# A two-helix binder on a strand-built face of a *Streptomyces* protein

The surface to be covered belongs to a pyridoxamine 5'-phosphate oxidase family protein from *Streptomyces*. It is mostly the exposed face of several strands, greasy in the middle, with an arginine and two glutamates at one side and a proline at another. The binder is a 74-residue miniprotein that lays two helices across it. Every structure here, and every gain, loss or tie, is a computational estimate, not a measurement.

Target sequence: MSQNDAFRSLDRQECLRLLSKVAVGRVVYTRQALPAVLPINFSLDTDASVLLCTSPDSDLVRAIDGVVVAFEADEFDAATRSGWSVVVTGRATVVTEPAEHERLSQDGPMSWMPLQEAVYVRIESEMVTGRELNGARARGNP

Starting binder: SNDDEDKILMIILKMLEDEAEDKQKKFAKADNVYEEAKRNGNGDDPEIVEEFDKTYRKYVQAAAALLQFIIMFM

Backbone model:
């Protein structure tokens, strides 16, 4: 991709603000030298880390605990050809502290389907990069 | 040709995977030292903390290059 005028780089604060507007993203990682991508519910914690909520049986938990991964979220409007994409890169860790787990069960990412035994994974926001596309659009309703 | 481009992309992917693996191994060693220091009440040792931070940053940088390459080209 080489559309330099189509995208504007976003700073960390704007990236984090945009992430707060959506509830689903994708974890990107490698497994045995092959790319893997998994859509998943998330939220941001107060320290700007990415919080995932999944089941204890998930192969994801076993694959990424302790590993640096990427998390990507975006929002694009095809009609206006505008939107944004944000990538967070950092170490993923399973939340094991009982007090933190309890806090997250009340305030953390919401599963759209109830989980009997929720497991939370935190991705540190060590590197945050984002891009915004500002497409051309006629004034008025589409 | 497309075959030549695919071979070049796979070479780059392998280089990025090797670099990320190298940095991951170096970080894992620093992480083990840091975790042991915390168990022994020495989690504030500035040399141990500095090595952990340095190796973590290098691992994140190498992993970001790999994962962003995957997002863009694969």
């Amino acid at each position: 991709m080489s559309q330099n005028d189509a995208f504007r780089s976003l700073d960390r604060q704007e990236c984090l603000r945009l992430l707060s507007k959506v509830a689903v993203g994708r974890v990107v990682y490698t497994r045995q030298a092959l790319p893997a991508v998994l859509p998943i519910n998330f939220s941001l914690d107060t320290d700007a880390s990415v919080l995932l909520c999944t089941s204890p049986d998930s192969d994801l938990v076993r694959a990424i605990d302790g590993v640096v991964v990427a998390f990507e979220a975006d929002e694009f409007d095809a009609a206006t050809r505008s939107g944004w994409s944000v990538v967070v890169t950092g170490r993923a860790t399973v939340v094991t502290e009982p007090a933190e787990h309890e806090r997250l069960s009340q305030d953390g990412p919401m599963s759209w389907m109830p989980l009997q035994e929720a497991v939370y994974v935190r991705i540190e926001s060590e590197m945050v990069t984002g891009r915004e596309l500002n497409g051309a659009r006629a004034r008025g309703n589409p | 040709s497309n075959d030549d481009e695919d071979k070049i992309l796979m070479i780059i992917l392998k280089m990025l995977e090797d670099e990320a693996e190298d940095k991951q191994k170096k970080f894992a060693k620093a992480d083990n030292v840091y975790e042991e220091a915390k168990r022994n009440g020495n989690g504030d040792d500035p040399e141990i903390v500095e090595e952990f931070d340095k190796t973590y940053r290098k691992y994140v940088q190498a992993a970001a290059a790999l994962l962003q390459f995957i997002i863009m080209f694969m």

In the starting model, the binder's second helix does most of the work. Its Leu67 lies on target residues Val28, Tyr29, Val69 and Ala70, while Ile71 covers Val28 and Val87. Ile70 reaches Pro35. Val60, Ala63 and Ala64 line the stretch from Val68 to Thr89 and Met127, and Tyr59 hydrogen-bonds to the backbone of Val68. At the charged side, Tyr56 meets Arg91, Glu124 and Glu126. The first helix adds Phe27 and Asp31 at Arg91, and Glu17 at Ala33. This design is the first reference, and each candidate is compared with the reference of its moment.

## The greasy centre: Val28, Val69 and Ala70

Is this binder a worse binder after Gln24Val/Arg57Glu/Leu67Glu/Ile71Pro than the reference is? In the reference, Leu67 and Ile71 cover the greasy strands as described above, while Gln24 only grazes the target's Val67 and Arg57 only grazes its Glu126.

Yes, it is predicted to bind far worse, so the reference stays. The model no longer settles on a trustworthy placement, so there are no new contacts to read. A likely contributor is Leu67Glu, which would put a negative charge among oily side chains, though four mutations arrive together and none can be blamed alone.

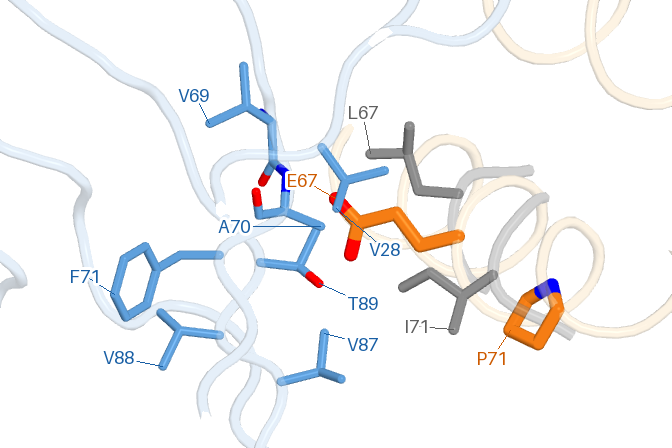
Leu67Glu and Ile71Pro laid onto the earlier design's pose, near target residues Val28, Val69, Ala70 and Val87, with the old side chains in gray, the new ones in orange and the target in blue. Each close-up shows one of several predicted models, with close polar atoms joined by dashes; the description keeps to bonds found in a majority of the models.

What would you expect Tyr56Trp/Ala63Ser/Leu66Asp/Leu67Tyr to do to the strength of binding, if anything? Tyr56 hydrogen-bonds to Glu124 and to the backbone of Arg91, Ala63 rests on Val68, Leu66 skims Thr30, and Leu67 sits on the central strands.

It probably weakens it, and by a large margin in the computed ranking; the reference is unchanged. Again the binder has no dependable position on the target. Three of the four mutations add polarity on or near a greasy surface, which may be part of the cause, but the set cannot be pulled apart.

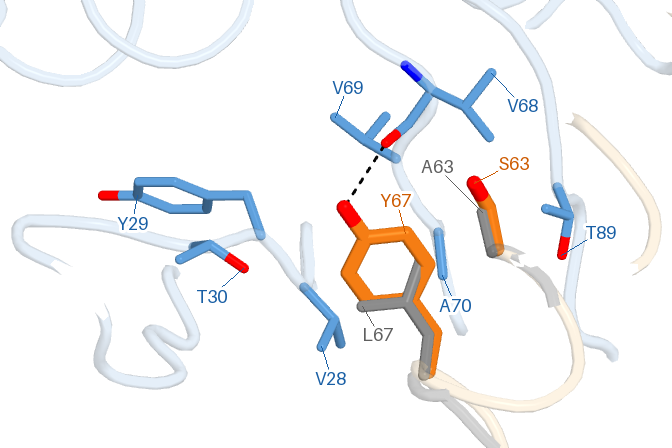
Ala63Ser and Leu67Tyr beside target residues Val28, Tyr29, Val68, Val69 and Ala70.

## The patch around Val68 and Met127

Does the Gln24Arg/Val60Ala variant lose or gain affinity relative to the reference? Val60 is in contact with the target's Val68, Glu126 and Met127. Gln24, on the first helix, has only a passing touch with Val67.

It is expected to lose affinity, and heavily, so neither mutation is kept. No reliable pose emerges. Alanine is smaller than valine and would fill less of the space over Val68 and Met127, which is a plausible reason, although Gln24Arg may share in the loss.

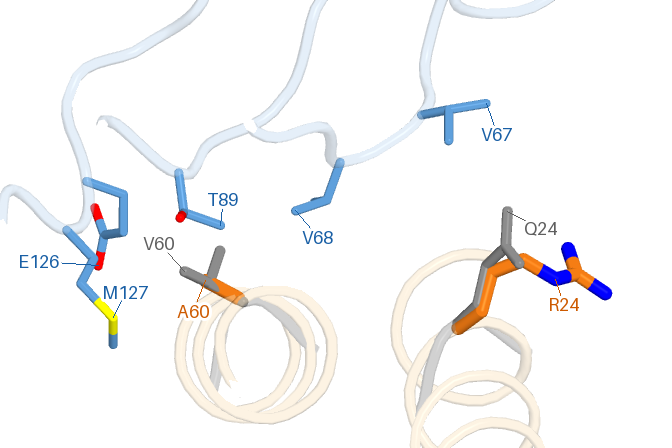
Gln24Arg and Val60Ala laid onto the earlier design's pose, near target residues Val67, Val68, Glu126 and Met127.

Would the Phe27Tyr/Asp31Glu/Val60Asn/Ile71Leu variant hurt the binder's grip on the target? Phe27 lies against Arg91, Asp31 forms a salt bridge with that same arginine, Val60 covers Val68 and Met127, and Ile71 covers Val28 and Val87.

Yes, it is predicted to weaken binding greatly, and the reference holds. The modelled complex is too uncertain to show what the new side chains touch. Asparagine is polar where valine was oily, so Val60Asn is a reasonable suspect; the other three changes are milder in character but cannot be cleared.

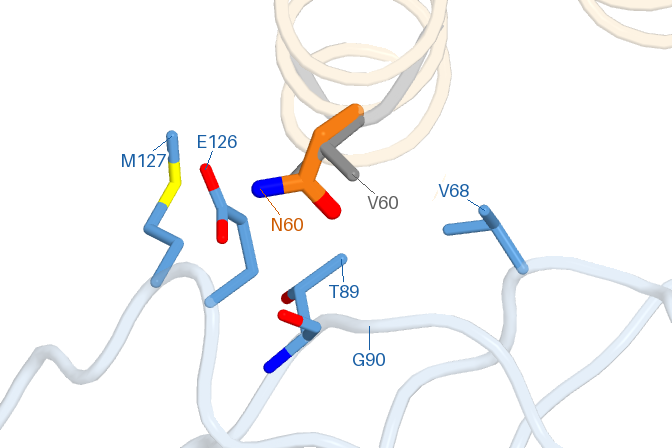
Val60Asn laid onto the earlier design's pose, near target residues Val68, Thr89, Glu126 and Met127.

## The centre again, and its charged neighbour

Is the binder a worse one after Asn32Lys/Leu67Phe than the reference is? Asn32 has no lasting contact with the target. Leu67 has four partners: Val28, Tyr29, Val69 and Ala70.

No, it is predicted to bind far better, and both mutations enter the reference. Phe67 keeps the same four partners. Its larger aromatic surface may cover them more fully, but the contact list itself does not show why the gain is so large, and Lys32, still free of the target, could contribute.

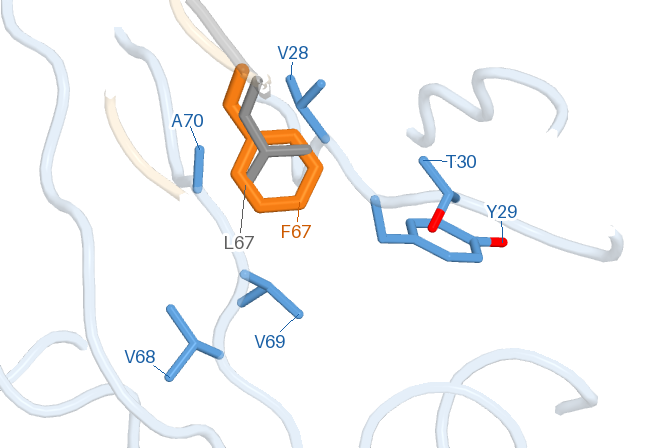
Leu67Phe over target residues Val28, Tyr29, Val69 and Ala70.

What, if anything, should Tyr56Arg/Phe67Tyr do to the strength of binding? In the new reference, Tyr56 lies against Arg91, Glu124 and Glu126 and keeps its hydrogen bonds to Glu124 and to the backbone of Arg91. Phe67 sits on the central strands.

It probably weakens it, with a large predicted drop; the reference stays. This time the pose is readable. Arg56 gains salt bridges to Glu124 and Glu126 but stands close to the target's Arg91, while Tyr67 keeps its partners and adds a hydrogen bond to the backbone of Val68. Elsewhere, Val60 loses Met127. Repulsion between the two arginines is the likeliest cost, though Phe67Tyr is not excluded.

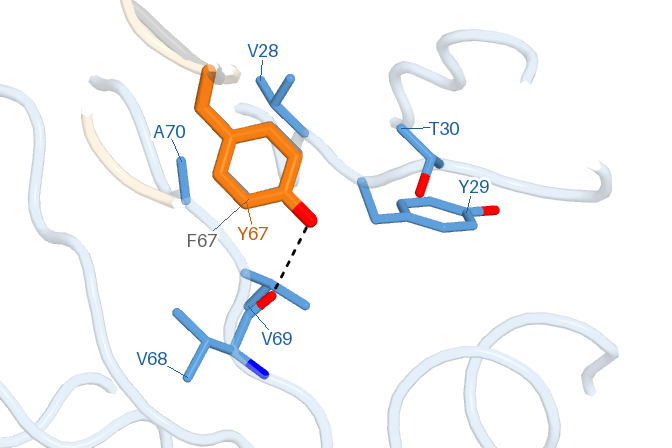
Phe67Tyr over target residues Val28, Tyr29, Val68, Val69 and Ala70.

## The first helix beside Thr30 and Ala33

Does the Leu9Lys/Glu17His variant lose or gain affinity relative to the reference? Leu9 has no steady partner on the target, and Glu17 rests against Ala33.

It is predicted to gain affinity, a plain improvement, and both mutations are carried forward. His17 still meets Ala33 and now reaches Thr30 as well. That extra contact may explain the gain, though Leu9Lys, which stays clear of the target, is not ruled out as a contributor.

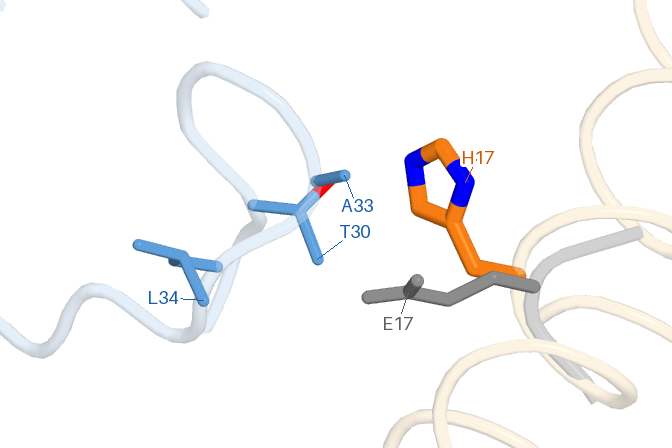
Glu17His beside target residues Thr30, Ala33 and Leu34.

## The Arg91 side and the Pro35 edge

Would the Tyr56Val/Ile70Met variant hurt the binder's grip on the target? Tyr56 holds Arg91, Glu124 and Glu126 through packing and hydrogen bonds. Ile70 sits against Pro35.

Yes, binding is expected to weaken a great deal, and the reference stands. The prediction gives no pose worth reading. Valine has no polar group to replace the hydrogen bonds of Tyr56, which probably matters, but Ile70Met changes at the same time.

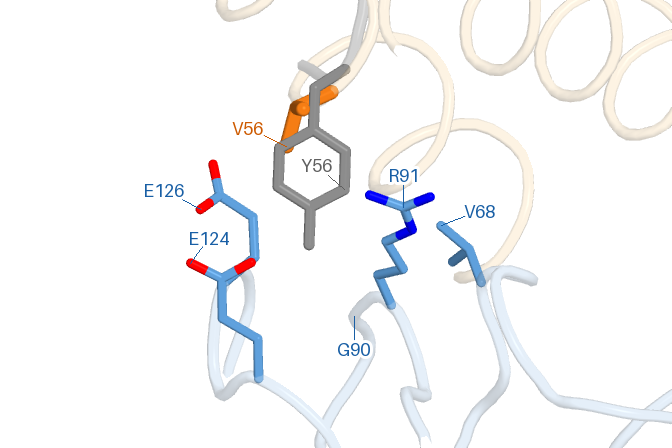
Tyr56Val laid onto the earlier design's pose, near target residues Val68, Arg91, Glu124 and Glu126.

After Ala28Glu/Met74Phe, is this a worse binder than the reference? Ala28 makes no lasting contact, and Met74, in the loop at the end of the chain, merely brushes Pro35.

Yes, it is computed to bind far worse, and neither mutation is kept. The whole binder shifts on the target, and neither Glu28 nor Phe74 finds a steady partner. The contacts do not say which mutation causes the shift.

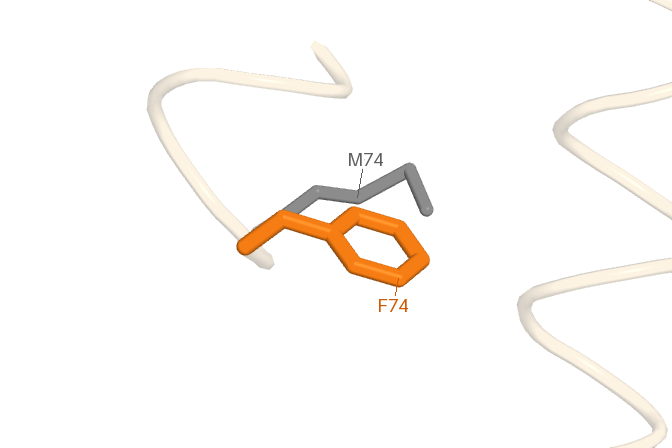
Met74Phe, with the old binder laid onto the new pose; no target residue is close enough to be drawn.

What would you expect Leu13His/Tyr59Phe to do to the strength of binding? Leu13 lies on Pro35. Tyr59 packs against Val68 and hydrogen-bonds to its backbone.

It probably weakens it, by a wide predicted margin, leaving the reference as it was. The placement becomes unreliable. Phenylalanine lacks the hydroxyl group of tyrosine and so cannot keep that hydrogen bond, a likely part of the loss; Leu13His also swaps an oily contact for a more polar side chain.

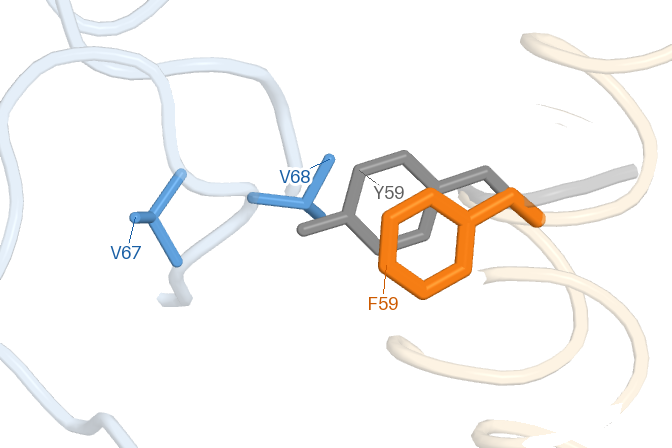
Tyr59Phe beside target residues Val67 and Val68.

## From the centre to Thr129

Does the Phe67Leu/Gln68Glu variant lose or gain affinity relative to the reference? Phe67 covers Val28, Tyr29, Val69 and Ala70, and its neighbour Gln68 hydrogen-bonds to Thr129.

Neither, according to the prediction: the two rank about the same, and the reference is kept. Leu67 holds the same four partners, and Glu68 still hydrogen-bonds to Thr129. Leucine is oily like phenylalanine, which fits the tie. Yet the opposite swap came with a large gain earlier, so either Glu68 makes up for a loss here or Lys32 accounted for some of that gain.

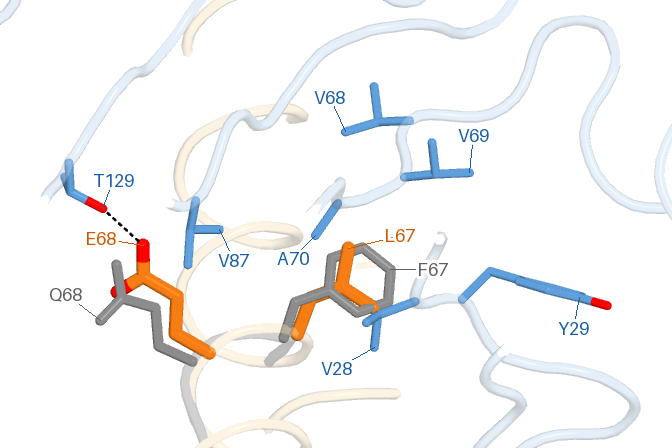
Phe67Leu and Gln68Glu near target residues Val28, Tyr29, Val69, Ala70 and Thr129.

## Tyr56 and its partners

Would the Tyr56His/Phe67Asn variant hurt the binder's grip? The mutations strike both the hydrogen-bonding tyrosine at Arg91 and Glu124 and the aromatic ring on the central strands.

Yes, it should weaken binding severely, and the reference is unchanged. No trustworthy contacts remain to inspect. Asparagine is small and polar, a poor match for the oily strands, while histidine is smaller than tyrosine; either or both could be responsible.

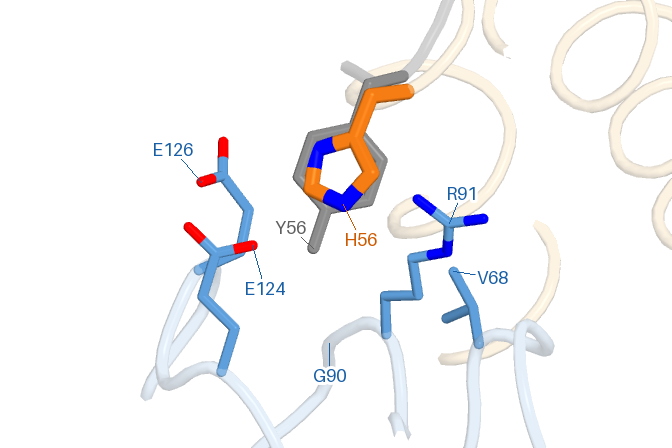
Tyr56His laid onto the earlier design's pose, near target residues Val68, Arg91, Glu124 and Glu126.

Is the binder a worse one after Tyr56Gln/Phe67Leu than the reference is? The same two positions change, with the same contacts at stake.

Yes, it is predicted to be far worse, so the reference remains. The pose is again unreliable. Since Phe67Leu was tolerated alongside Gln68Glu, suspicion falls mainly on Tyr56Gln: glutamine is polar but has no aromatic ring.

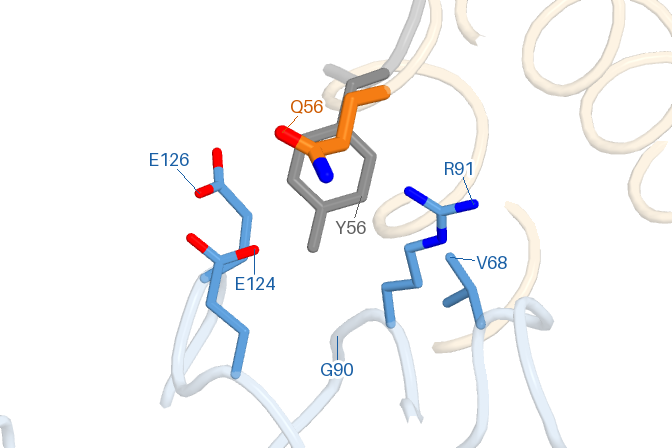
Tyr56Gln laid onto the earlier design's pose, near target residues Val68, Arg91, Glu124 and Glu126.

And what would Asp31Glu/Tyr56Gln do? Asp31 forms a salt bridge with Arg91, and Tyr56 touches that same arginine.

It probably weakens binding, with another large computed loss; nothing is carried forward. The model cannot place the binder securely. Glutamate keeps the negative charge of aspartate, so the lost aromatic ring at position 56 looks the likelier problem, though the longer acid may not fit as well.

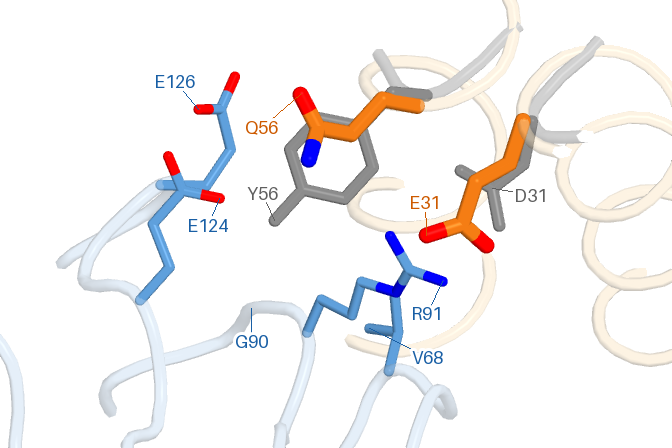
Asp31Glu and Tyr56Gln laid onto the earlier design's pose, near target residues Arg91, Glu124 and Glu126.

## The second helix against Thr89, Val87 and Met127

Does the Ala64Lys/Ile71Leu variant lose or gain affinity relative to the reference? Ala64 fits against Thr89 and Met127, and Ile71 against Val28 and Val87.

It is predicted to lose a great deal, and the reference stays. No firm pose is found. Lysine is long and charged where a small alanine sat close to the target, so crowding is a fair inference, but Ile71Leu may add to the harm.

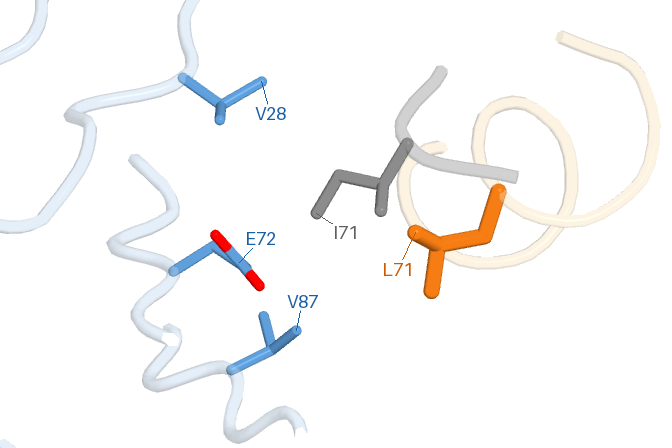
Ile71Leu laid onto the earlier design's pose, near target residues Val28, Glu72 and Val87.

Would the Tyr56Pro/Ala63Gln/Ala64Thr/Phe67His variant hurt the binder's grip? All four residues touch the target: Tyr56 at the charged side, Ala63 on Val68, Ala64 on Thr89 and Met127, and Phe67 on the central strands.

Yes, binding is expected to weaken drastically, and the reference is retained. The predicted arrangement is not dependable. Proline tends to disrupt a helix, and the other three changes all add polarity at the interface, but their shares cannot be separated.

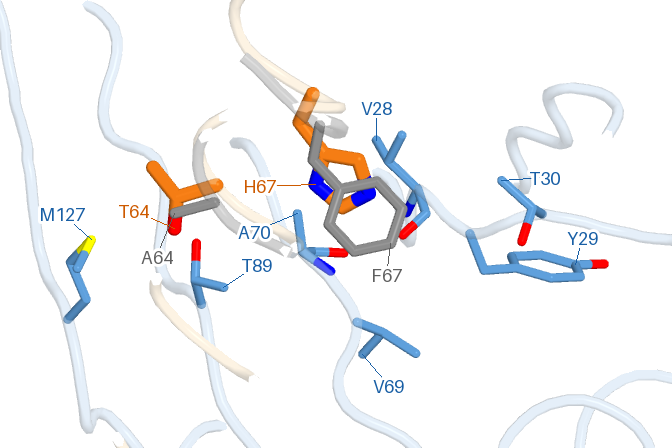
Ala64Thr and Phe67His laid onto the earlier design's pose, near target residues Val28, Val69, Ala70, Thr89 and Met127.

## The Thr129 side and the chain's end

After Asp22Lys/Ala65Pro/Gln68Glu/Met74Phe, is this a worse binder than the reference? Asp22 and Ala65 have no steady partners, Gln68 hydrogen-bonds to Thr129, and Met74 brushes Pro35.

No, it is predicted to bind better, a plain gain, and all four mutations join the reference. Phe74 now rests firmly on Pro35, while Glu68 only skims Thr129. Tyr56 and Phe67 both add contact with Val68. The added greasy contact may help, but the credit belongs to the set, and the contacts do not explain how a proline within the helix is tolerated.

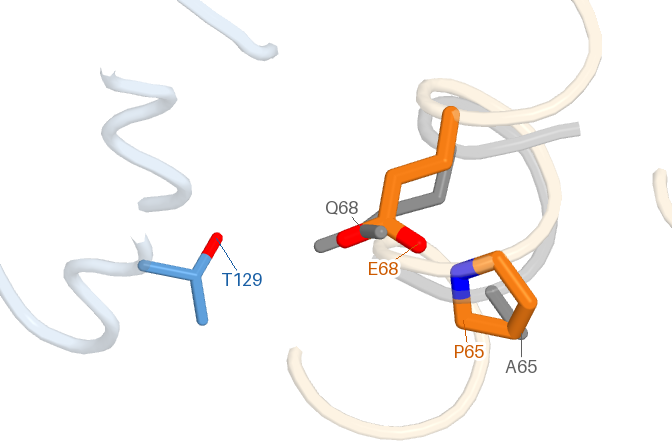
Ala65Pro and Gln68Glu near target residue Thr129.

Finally, what would you expect Phe52Met/Ile70Val to do to the strength of binding? Phe52 lightly touches Arg91, and Ile70 now lies on both Val28 and Pro35.

It probably weakens it, a plain predicted loss, so the reference stands. Val70 keeps both partners, but Met52 has no steady contact. Valine is slightly smaller than isoleucine and may cover less; the loss of the touch at Arg91 may matter too.

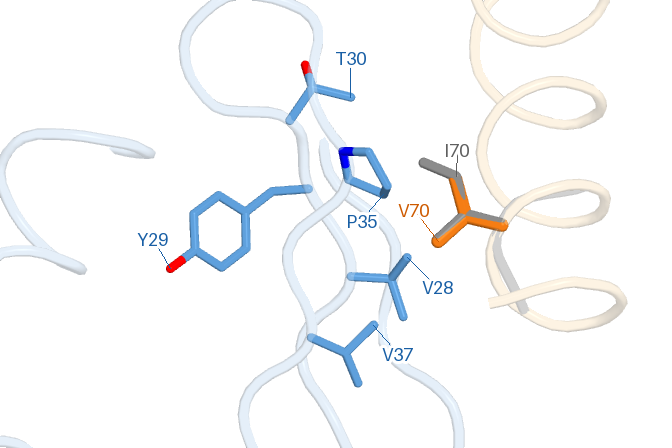
Ile70Val near target residues Val28, Thr30, Pro35 and Val37.

## The final design

The best design is therefore the one reached with Asp22Lys/Ala65Pro/Gln68Glu/Met74Phe, on top of Asn32Lys/Leu67Phe and Leu9Lys/Glu17His. It is predicted to bind far better than the starting binder.

Final binder: SNDDEDKIKMIILKMLHDEAEKKQKKFAKADKVYEEAKRNGNGDDPEIVEEFDKTYRKYVQAAAPLFEFIIMFF

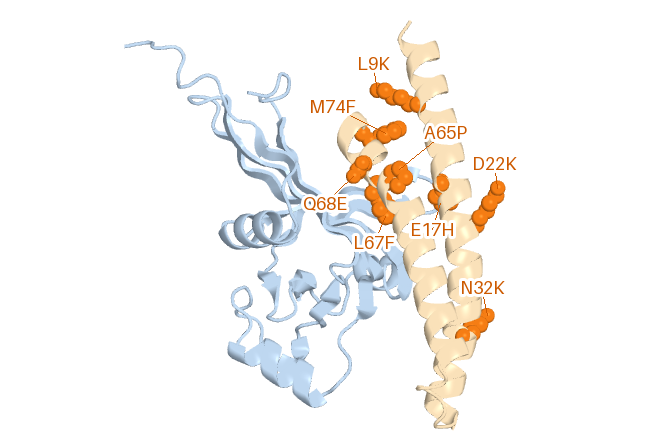
The whole final complex, with the target in pale blue, the binder in pale orange and the side chains that differ from the start as orange spheres.

## What this target wants from a binder

The predictions favor an oily ridge along the second helix. Position 67 wants a large, greasy side chain over Val28, Tyr29, Val69 and Ala70. Phenylalanine is the choice in the best design and leucine can serve, while every candidate with a charged or polar replacement there does poorly, always in company with other mutations. Positions 60, 70 and 71 favor the branched, oily residues they start with. Positions 63 and 64 favor small alanines.

At the charged side, position 56 favors tyrosine, which combines a ring with hydrogen bonds to Glu124 and the backbone of Arg91. Tryptophan, arginine, valine, histidine, glutamine and proline all appear in much weaker candidates, though never alone. Tyr59 is best left able to hydrogen-bond to Val68's backbone, and Asp31 to pair with Arg91.

Around the edges, histidine at position 17 and phenylalanine at position 74 add contact with Thr30 and Pro35 in improved designs. Phe74 also appears in a failed candidate where the binder shifts, so its value seems to depend on the pose being held elsewhere. What the predictions advise against is polarity or charge over the greasy strands, positive charge beside Arg91, and bulk where the alanines sit close.